Designing a minibinder for a Streptomyces protein

A lysine sits among the hydrophobic side chains of this site, offering a partner both a greasy stem and a charged tip. It belongs to the target, a large polyvalent protein associated domain-containing protein from Streptomyces, possibly shown here as a single domain.

Target sequence: MFEIRVVCSPTEAPEITKALEETFTTGPVRRYATRDGERVRLYVTAEQQPSHWPAPETAYATAPSVISEIGWTARGVRDCLHGIHVREFWLRKAALLDRVALTDDDPVSSDAATLAVEAARRLMDIDQTAGLGPNGYADGPYTPDHPDSIRDPRGYVRQEYAVWKRHH

Starting binder: MSEELFKKFQELLEKFKEELEEDDPDLRDKLSFSYSDGTYTFRLGDMTLEFTEDEFEELAENPTEKNFIKVFAKLLANGDNFIIR

Here is the predicted structure of the unmutated complex.
Amino acid sequence: MFEIRVVCSPTEAPEITKALEETFTTGPVRRYATRDGERVRLYVTAEQQPSHWPAPETAYATAPSVISEIGWTARGVRDCLHGIHVREFWLRKAALLDRVALTDDDPVSSDAATLAVEAARRLMDIDQTAGLGPNGYADGPYTPDHPDSIRDPRGYVRQEYAVWKRHH
Amino acid sequence: MSEELFKKFQELLEKFKEELEEDDPDLRDKLSFSYSDGTYTFRLGDMTLEFTEDEFEELAENPTEKNFIKVFAKLLANGDNFIIR
Repeated sequence: MFEIRVVCSPTEAPEITKALEETFTTGPVRRYATRDGERVRLYVTAEQQPSHWPAPETAYATAPSVISEIGWTARGVRDCLHGIHVREFWLRKAALLDRVALTDDDPVSSDAATLAVEAARRLMDIDQTAGLGPNGYADGPYTPDHPDSIRDPRGYVRQEYAVWKRHH
Repeated sequence: MSEELFKKFQELLEKFKEELEEDDPDLRDKLSFSYSDGTYTFRLGDMTLEFTEDEFEELAENPTEKNFIKVFAKLLANGDNFIIR
């Protein structure tokens, strides 16, 4: 549990308040004008939201080794560029990059984490474009356009990989 | 010095090739790591990633298996941009 204090313009405050409430489990956001009236102060008690994504240990429990997945991804580049197995390629690439990032000393802000987010967003774009077909693209409970998926694309990948792996 | 780092990564490359041969022997011969005229080049299949000396040293602070895998993660992330070139 921690306290967040923000000093911002009155025009920024509603968007900042919304972002805080969406990102954390918050108590009431308290707003005070500064003495000169040009800015506002926001105070809120906050804590991390519980994760509703599968844990990495669960999502990747039966995944092939990282080196094996590197090889598979490298083989699949040409097929993906020709429109063959496009969703599977991006799902497994994003999962691979997520797994690499999770072993980093900085699993959230590393270069690997940045690449994992980019691949995850590419998968989400594919799933958004494909829609919900009879084959169950985006089979997890959180769709690619869900706010929680947008906020945590790597969590979306873990959800989709866990479901995909059960059938493959 | 990048020469010592380069040699250590060559050793890790051979270890990686051995593991990859177990899963995909065709890909083993398409994996290389070389240096020429100020540029380090990694190849994996049709993918190529080039680093300056400074970029490589920053990326691979220590010649560990973990840091070697990070190089391939970066290569994979850039691969779809590479093929046009």

That lysine, the target's K93, lay beside the binder's helix 4. Nothing was measured in a lab: all structures and effects came from computed predictions. Each candidate was built on, and compared with, the best design so far, called the template. Mutations always refer to the binder.

1. F16→V/K66→S changed two helices. F16 in helix 1 had rested on the target's I67, while K66 in helix 4 had bonded to the backbone of target T103 and paired with D105. The pair was predicted to be harmful. No reliable bound arrangement emerged, so neither shortened side chain could be singled out.

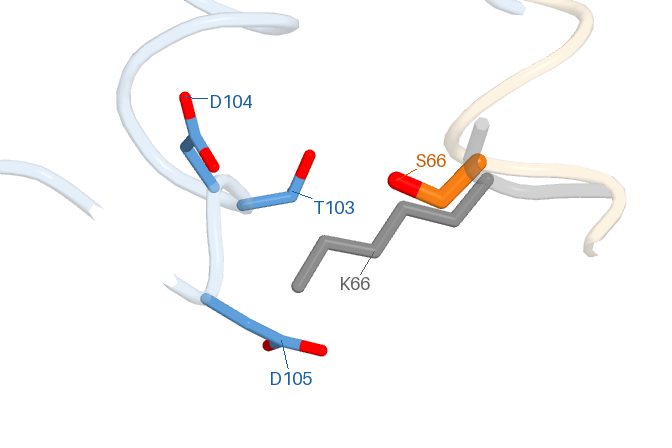
K66→S near target T103, D104 and D105, with the old side chain gray, the new one orange and target residues blue. In every panel, a dashed line is a polar contact in that particular model; a bond that most other predictions lack is treated as absent in the text.

2. In K66→A/L76→I/I83→L, K66 was replaced along with helix 4's L76, which had touched target I70, T73 and A74 and made a backbone hydrogen bond to K93. I83, in the terminal loop, had no stable partner. Predicted affinity held steady. A66 made no lasting contact, I76 traded A74 for packing on K93 and L96, and L83 reached L81. The bonds of K66 seemed dispensable, or were compensated.

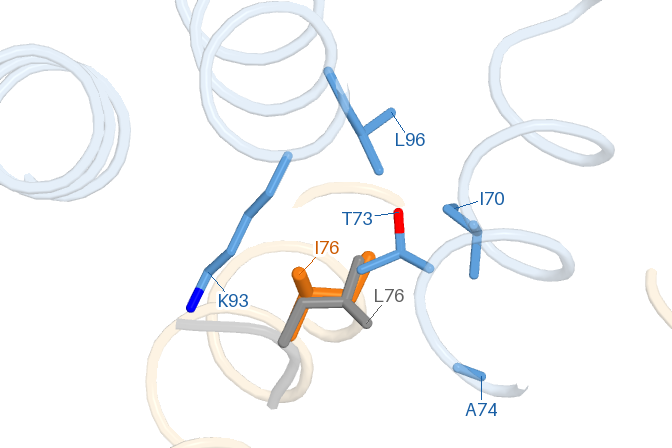
L76→I beside target I70, T73, A74, K93 and L96.

3. D46→Q/L76→W removed a loop's salt bridge to target R78 and enlarged the residue lying on I70, T73 and A74. Predicted affinity decreased, and the binder found no dependable placement. Tryptophan may have been too bulky there, though its effect was not isolated.

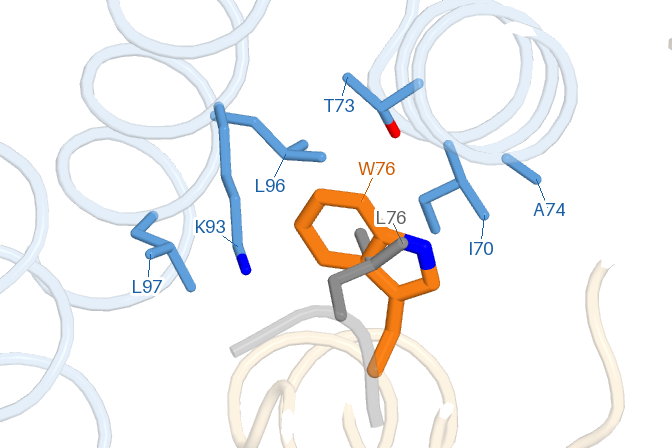
L76→W with target I70, T73, A74, K93, L96 and L97.

4. K70→V/A77→L altered helix 4, where K70 had paired with target D104 and A77 had touched L115. This was predicted to be harmless, but no gain. The binder shifted: V70 met A112, L77 met T73, K93 and L97, and binder K74 paired with D111. Lost contacts with target S68, R75 and T103 perhaps offset these additions.

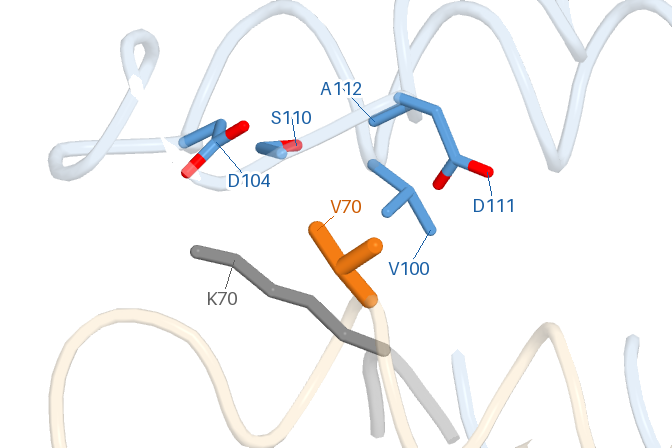
K70→V among target V100, D104, S110, D111 and A112.

5. I83→L came alone, at the loop position that lacked a partner. Predicted affinity was essentially unchanged. L83 only grazed target R78 and L81, probably too lightly to matter. Binder D80 gained a salt bridge to K93, while D23 lost its hydrogen bond to S68.

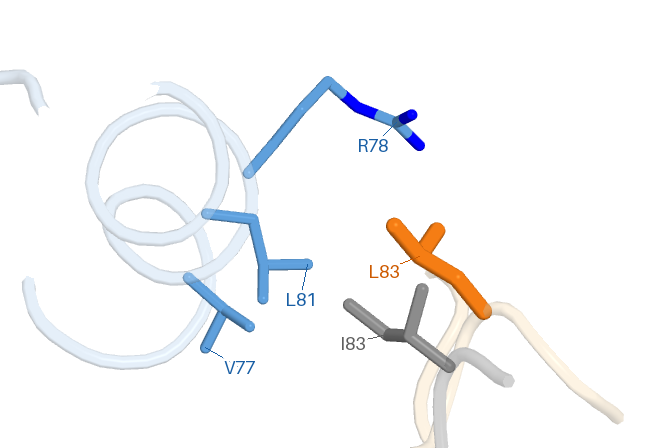
I83→L near target V77, R78 and L81.

6. V71→I/L76→V/I83→L combined that loop mutation with two in helix 4. V71 had no steady target contact, and L76 still lay on I70, T73 and A74. Predicted affinity increased, making this the new template. I71 stayed off the target, V76 touched I70, T73, K93 and L96, and L83 touched L81. Binder A77 and D80 both gained bonds to K93. A smaller residue at 76 may have let the helix settle closer, but no mutation earned individual credit.

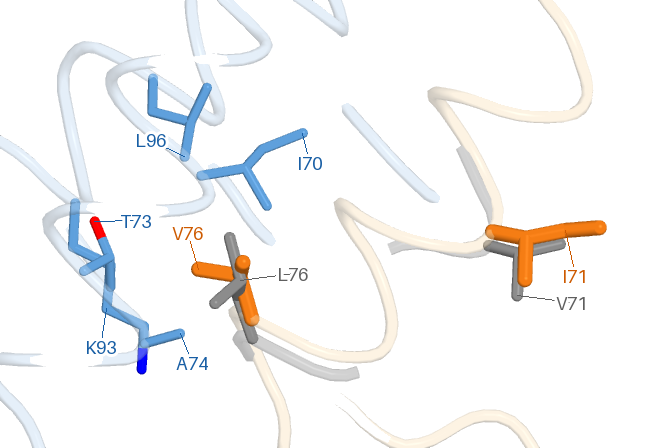
L76→V and V71→I, shown with target I70, T73, A74, K93 and L96.

7. F42→L/F68→Y replaced phenylalanines in strand 2 and helix 4, neither in steady contact with the target. The combination was predicted to be helpful and was carried forward. The new residues also stayed off the target, so contacts gave no direct explanation. Altered internal packing may have adjusted the interface, where binder I69 regained V100 and D80 moved from W90 to V77.

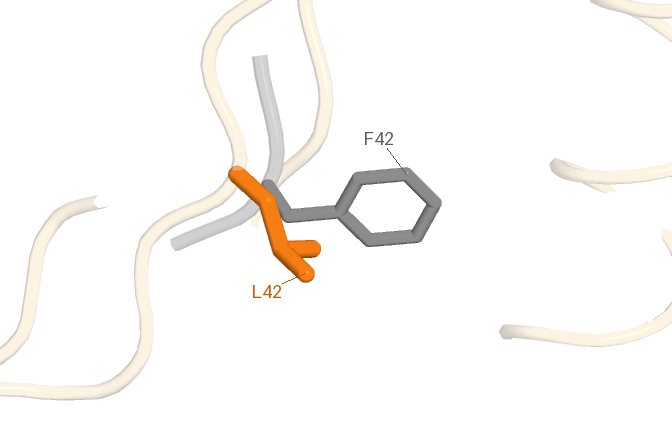
F42→L, with no target residue close enough to draw.

8. A77→K put a long, charged side chain where alanine had touched target L97 and L115 and bonded through its backbone to K93. Predicted affinity decreased sharply. K77 kept the leucine contacts and formed a salt bridge with E118, but lost the backbone bond. Stripping water from a charge between leucines probably cost more than the bridge repaid.

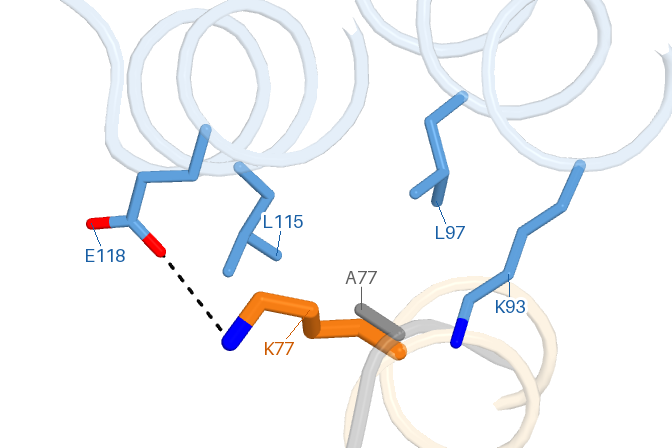
A77→K among target K93, L97, L115 and E118.

9. E19→V/L20→Q/D80→E changed two helix 1 residues lying on target I67, and the loop aspartate that touched V77 and paired with K93. The set was predicted to be very harmful. V19 and Q20 still touched I67, with Q20 also bonding to its backbone, and E80 kept the salt bridge while moving to L81 and W90. Placing polar glutamine against I67 may have been costly, but the contacts did not settle the cause.

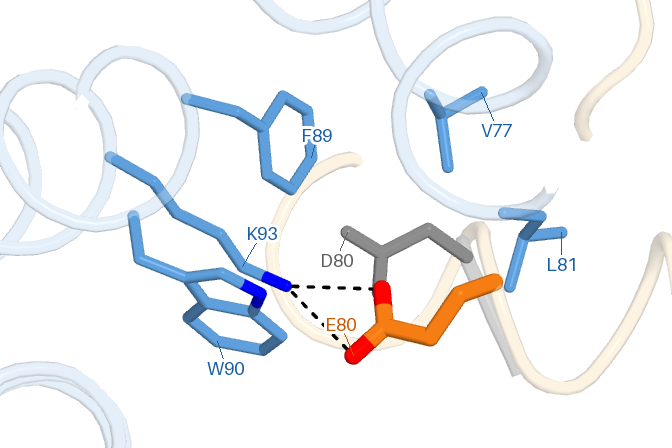
D80→E with target V77, L81, F89, W90 and K93.

10. D46→L/E58→K replaced the loop aspartate paired with target R78 and a helix 3 glutamate with no stable target contact. Predicted affinity increased, and both mutations entered the template. L46 lay against V77 and R78, while K58 made no lasting contact. Hydrophobic packing plausibly outweighed an exposed salt bridge, although the charge reversal at 58 could have contributed.

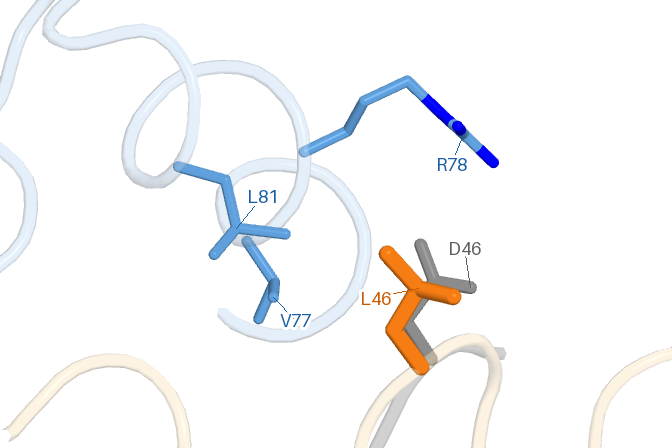
D46→L beside target V77, R78 and L81.

11. F16→V, now on its own, shrank the helix 1 residue resting on target I67. It was predicted to be helpful and was kept. V16 still touched I67, suggesting that a compact side chain fitted better than a ring. The decrease in candidate 1 therefore probably involved K66→S or the earlier template.

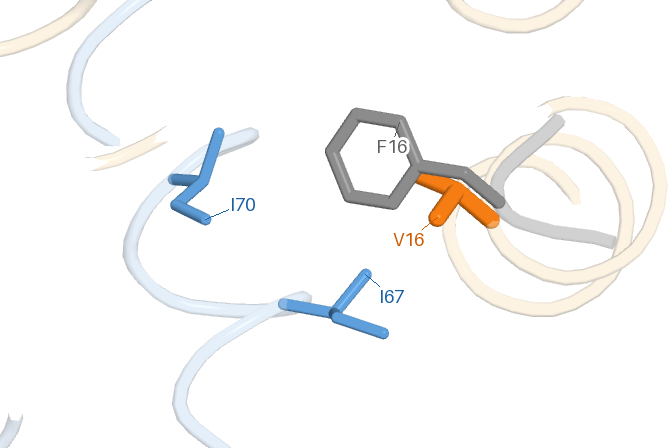
F16→V next to target I67 and I70.

12. D80→Y/F82→T altered the terminal loop, where D80 had touched target V77 and paired with K93, and F82 had covered V77 and L81. Predicted affinity stayed level. Y80 packed against V77, F89 and K93 and hydrogen-bonded to that lysine. T82 lost contact, but binder I84 reached L81, so the loop apparently redistributed its packing.

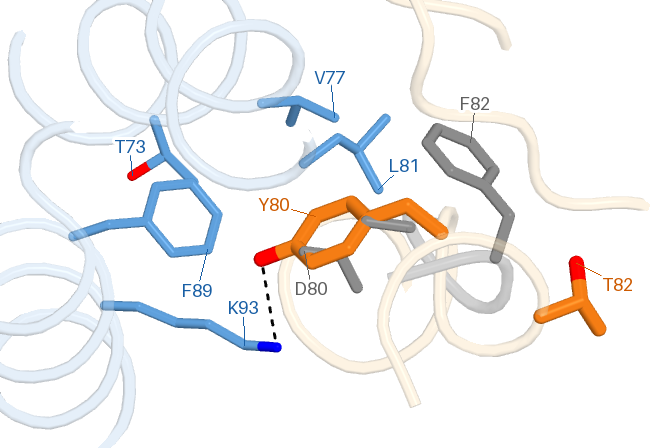
D80→Y and F82→T with target T73, V77, L81, F89 and K93.

13. G79→S/F82→I changed a glycine at the end of helix 4, which had no partner, and the ring over target V77 and L81. The prediction was neutral. S79 hydrogen-bonded to K93, and I82 preserved the ring's contacts. Binder M47 and D80 both left V77, possibly cancelling any benefit.

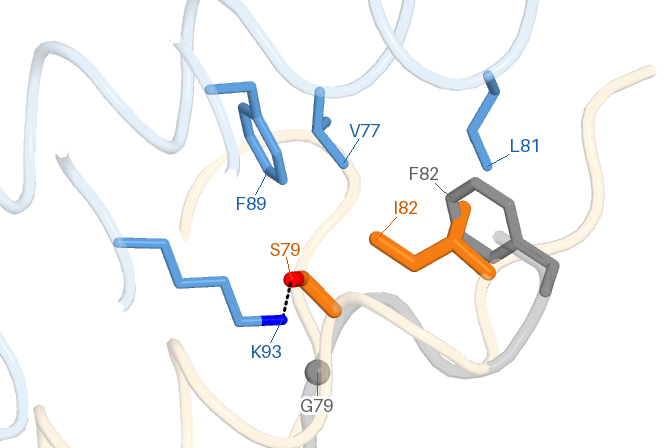
F82→I and G79→S near target V77, L81, F89 and K93.

14. L27→M/F82→Q replaced the helix 2 leucine lying on target G71 and R75, together with F82 on V77 and L81. This was predicted to be harmless, without improving on the template. Methionine, similarly hydrophobic, kept the leucine's contacts. Q82 left the surface while binder I84 reached target C80 and L81, again suggesting that a neighbor could substitute.

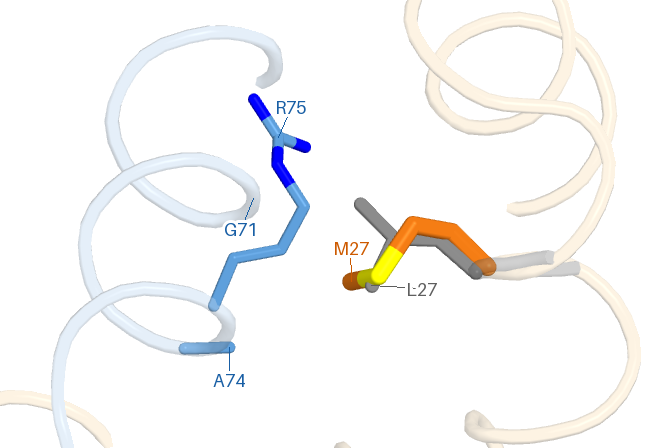
L27→M beside target G71, A74 and R75.

15. V16→I added a carbon to the side chain touching target I67. Predicted affinity hardly moved. I16 kept that contact, so either branched residue seemed to suit this spot.

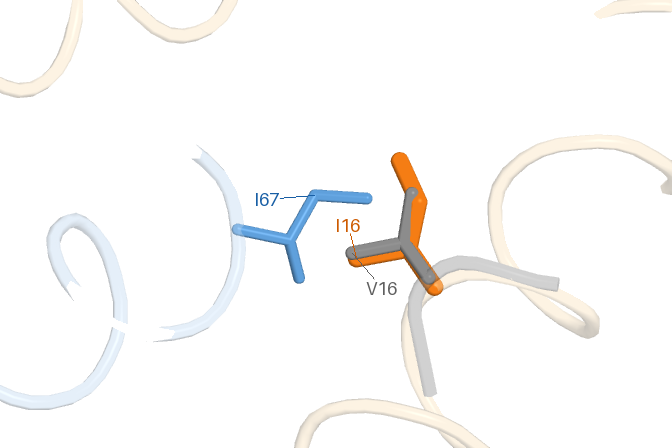
V16→I against target I67.

16. T48→V/K66→A/F82→I changed a strand 3 threonine with no partner, the lysine bonded to target T103 and D105, and the ring on V77 and L81. Predicted affinity remained about the same. V48 and A66 made no steady contact, and I82 touched only L81. Binder K70 picked up D105, perhaps covering for the missing lysine.

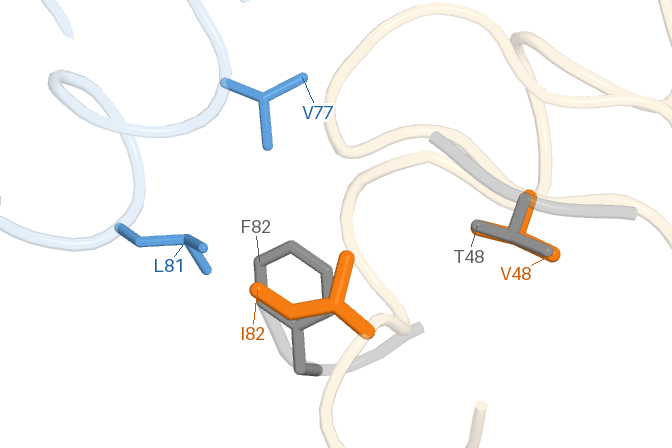
F82→I and T48→V, shown with target V77 and L81.

17. L27→V/A77→K shortened the residue on target G71 and R75 and lengthened the one on L97 and L115. A large decrease in predicted affinity followed. V27 no longer reached the target, binder D24 lost its salt bridge to R75, and K77 again paired with E118. The lysine was a likely cause, having been so costly alone in candidate 8. Since leucine was tolerated there in candidate 4, charge seemed a greater problem than size.

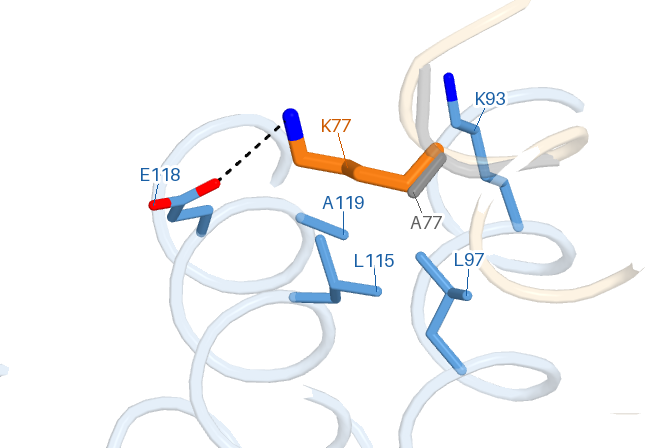
A77→K with target K93, L97, L115, E118 and A119.

18. L44→G/K70→Q/D80→E changed the strand 2 leucine on target A74, the lysine paired with D104, and the aspartate at V77 and K93. The combination was predicted to be very harmful, and no credible complex formed. Glycine may have both removed packing and destabilized the strand, but the three effects could not be separated.

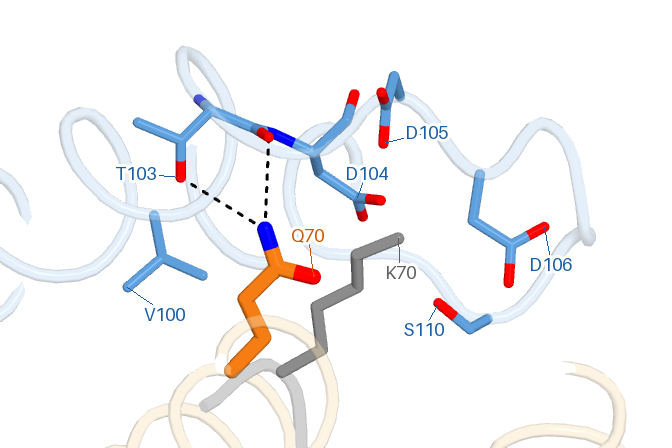
K70→Q among target V100, T103, D104, D105, D106 and S110.

Candidate 11 was the best design overall, with a confidently modelled interface and far better predicted binding than the start. It carried F16→V/F42→L/D46→L/E58→K/F68→Y/V71→I/L76→V/I83→L.

Final binder: MSEELFKKFQELLEKVKEELEEDDPDLRDKLSFSYSDGTYTLRLGLMTLEFTEDEFEKLAENPTEKNYIKIFAKLVANGDNFLIR

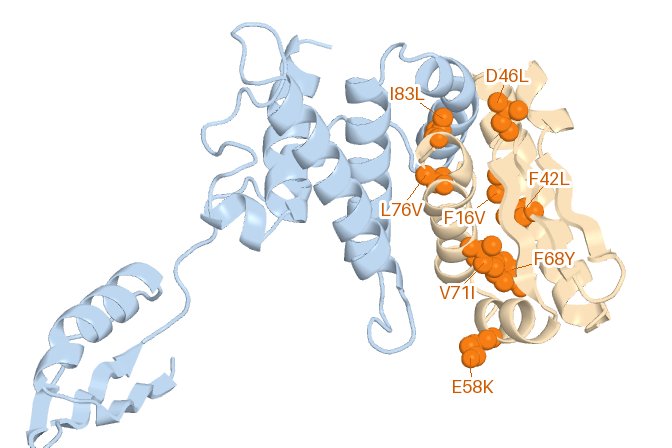
The final complex, with the target pale blue, the binder pale orange and side chains that differ from the start as orange spheres.

The predictions favored a hydrophobic center made of modest side chains: valine or isoleucine at binder position 16 against target I67, valine at 76 against I70, K93 and L96, and alanine at 77 against L97 and L115. Binder F72 and A73 covered target I70 and V100. Leucine or methionine suited 27, over G71 and R75, while leucines at 44 and 46, with M47, covered A74, V77 and R78.

Around this center, the favored design paired binder D24, K70, K74 and D80 with target R75, D104, D111 and K93, respectively. Tyrosine could also engage K93 from position 80, position 82 was permissive, and alanine was tolerated at 66. The predictions argued most clearly against lysine at 77, despite its salt bridge. Tryptophan at 76, glycine at 44, glutamine at 20, valine at 27 and glutamate at 80 appeared only in unfavorable combinations, making them suspect rather than individually ruled out.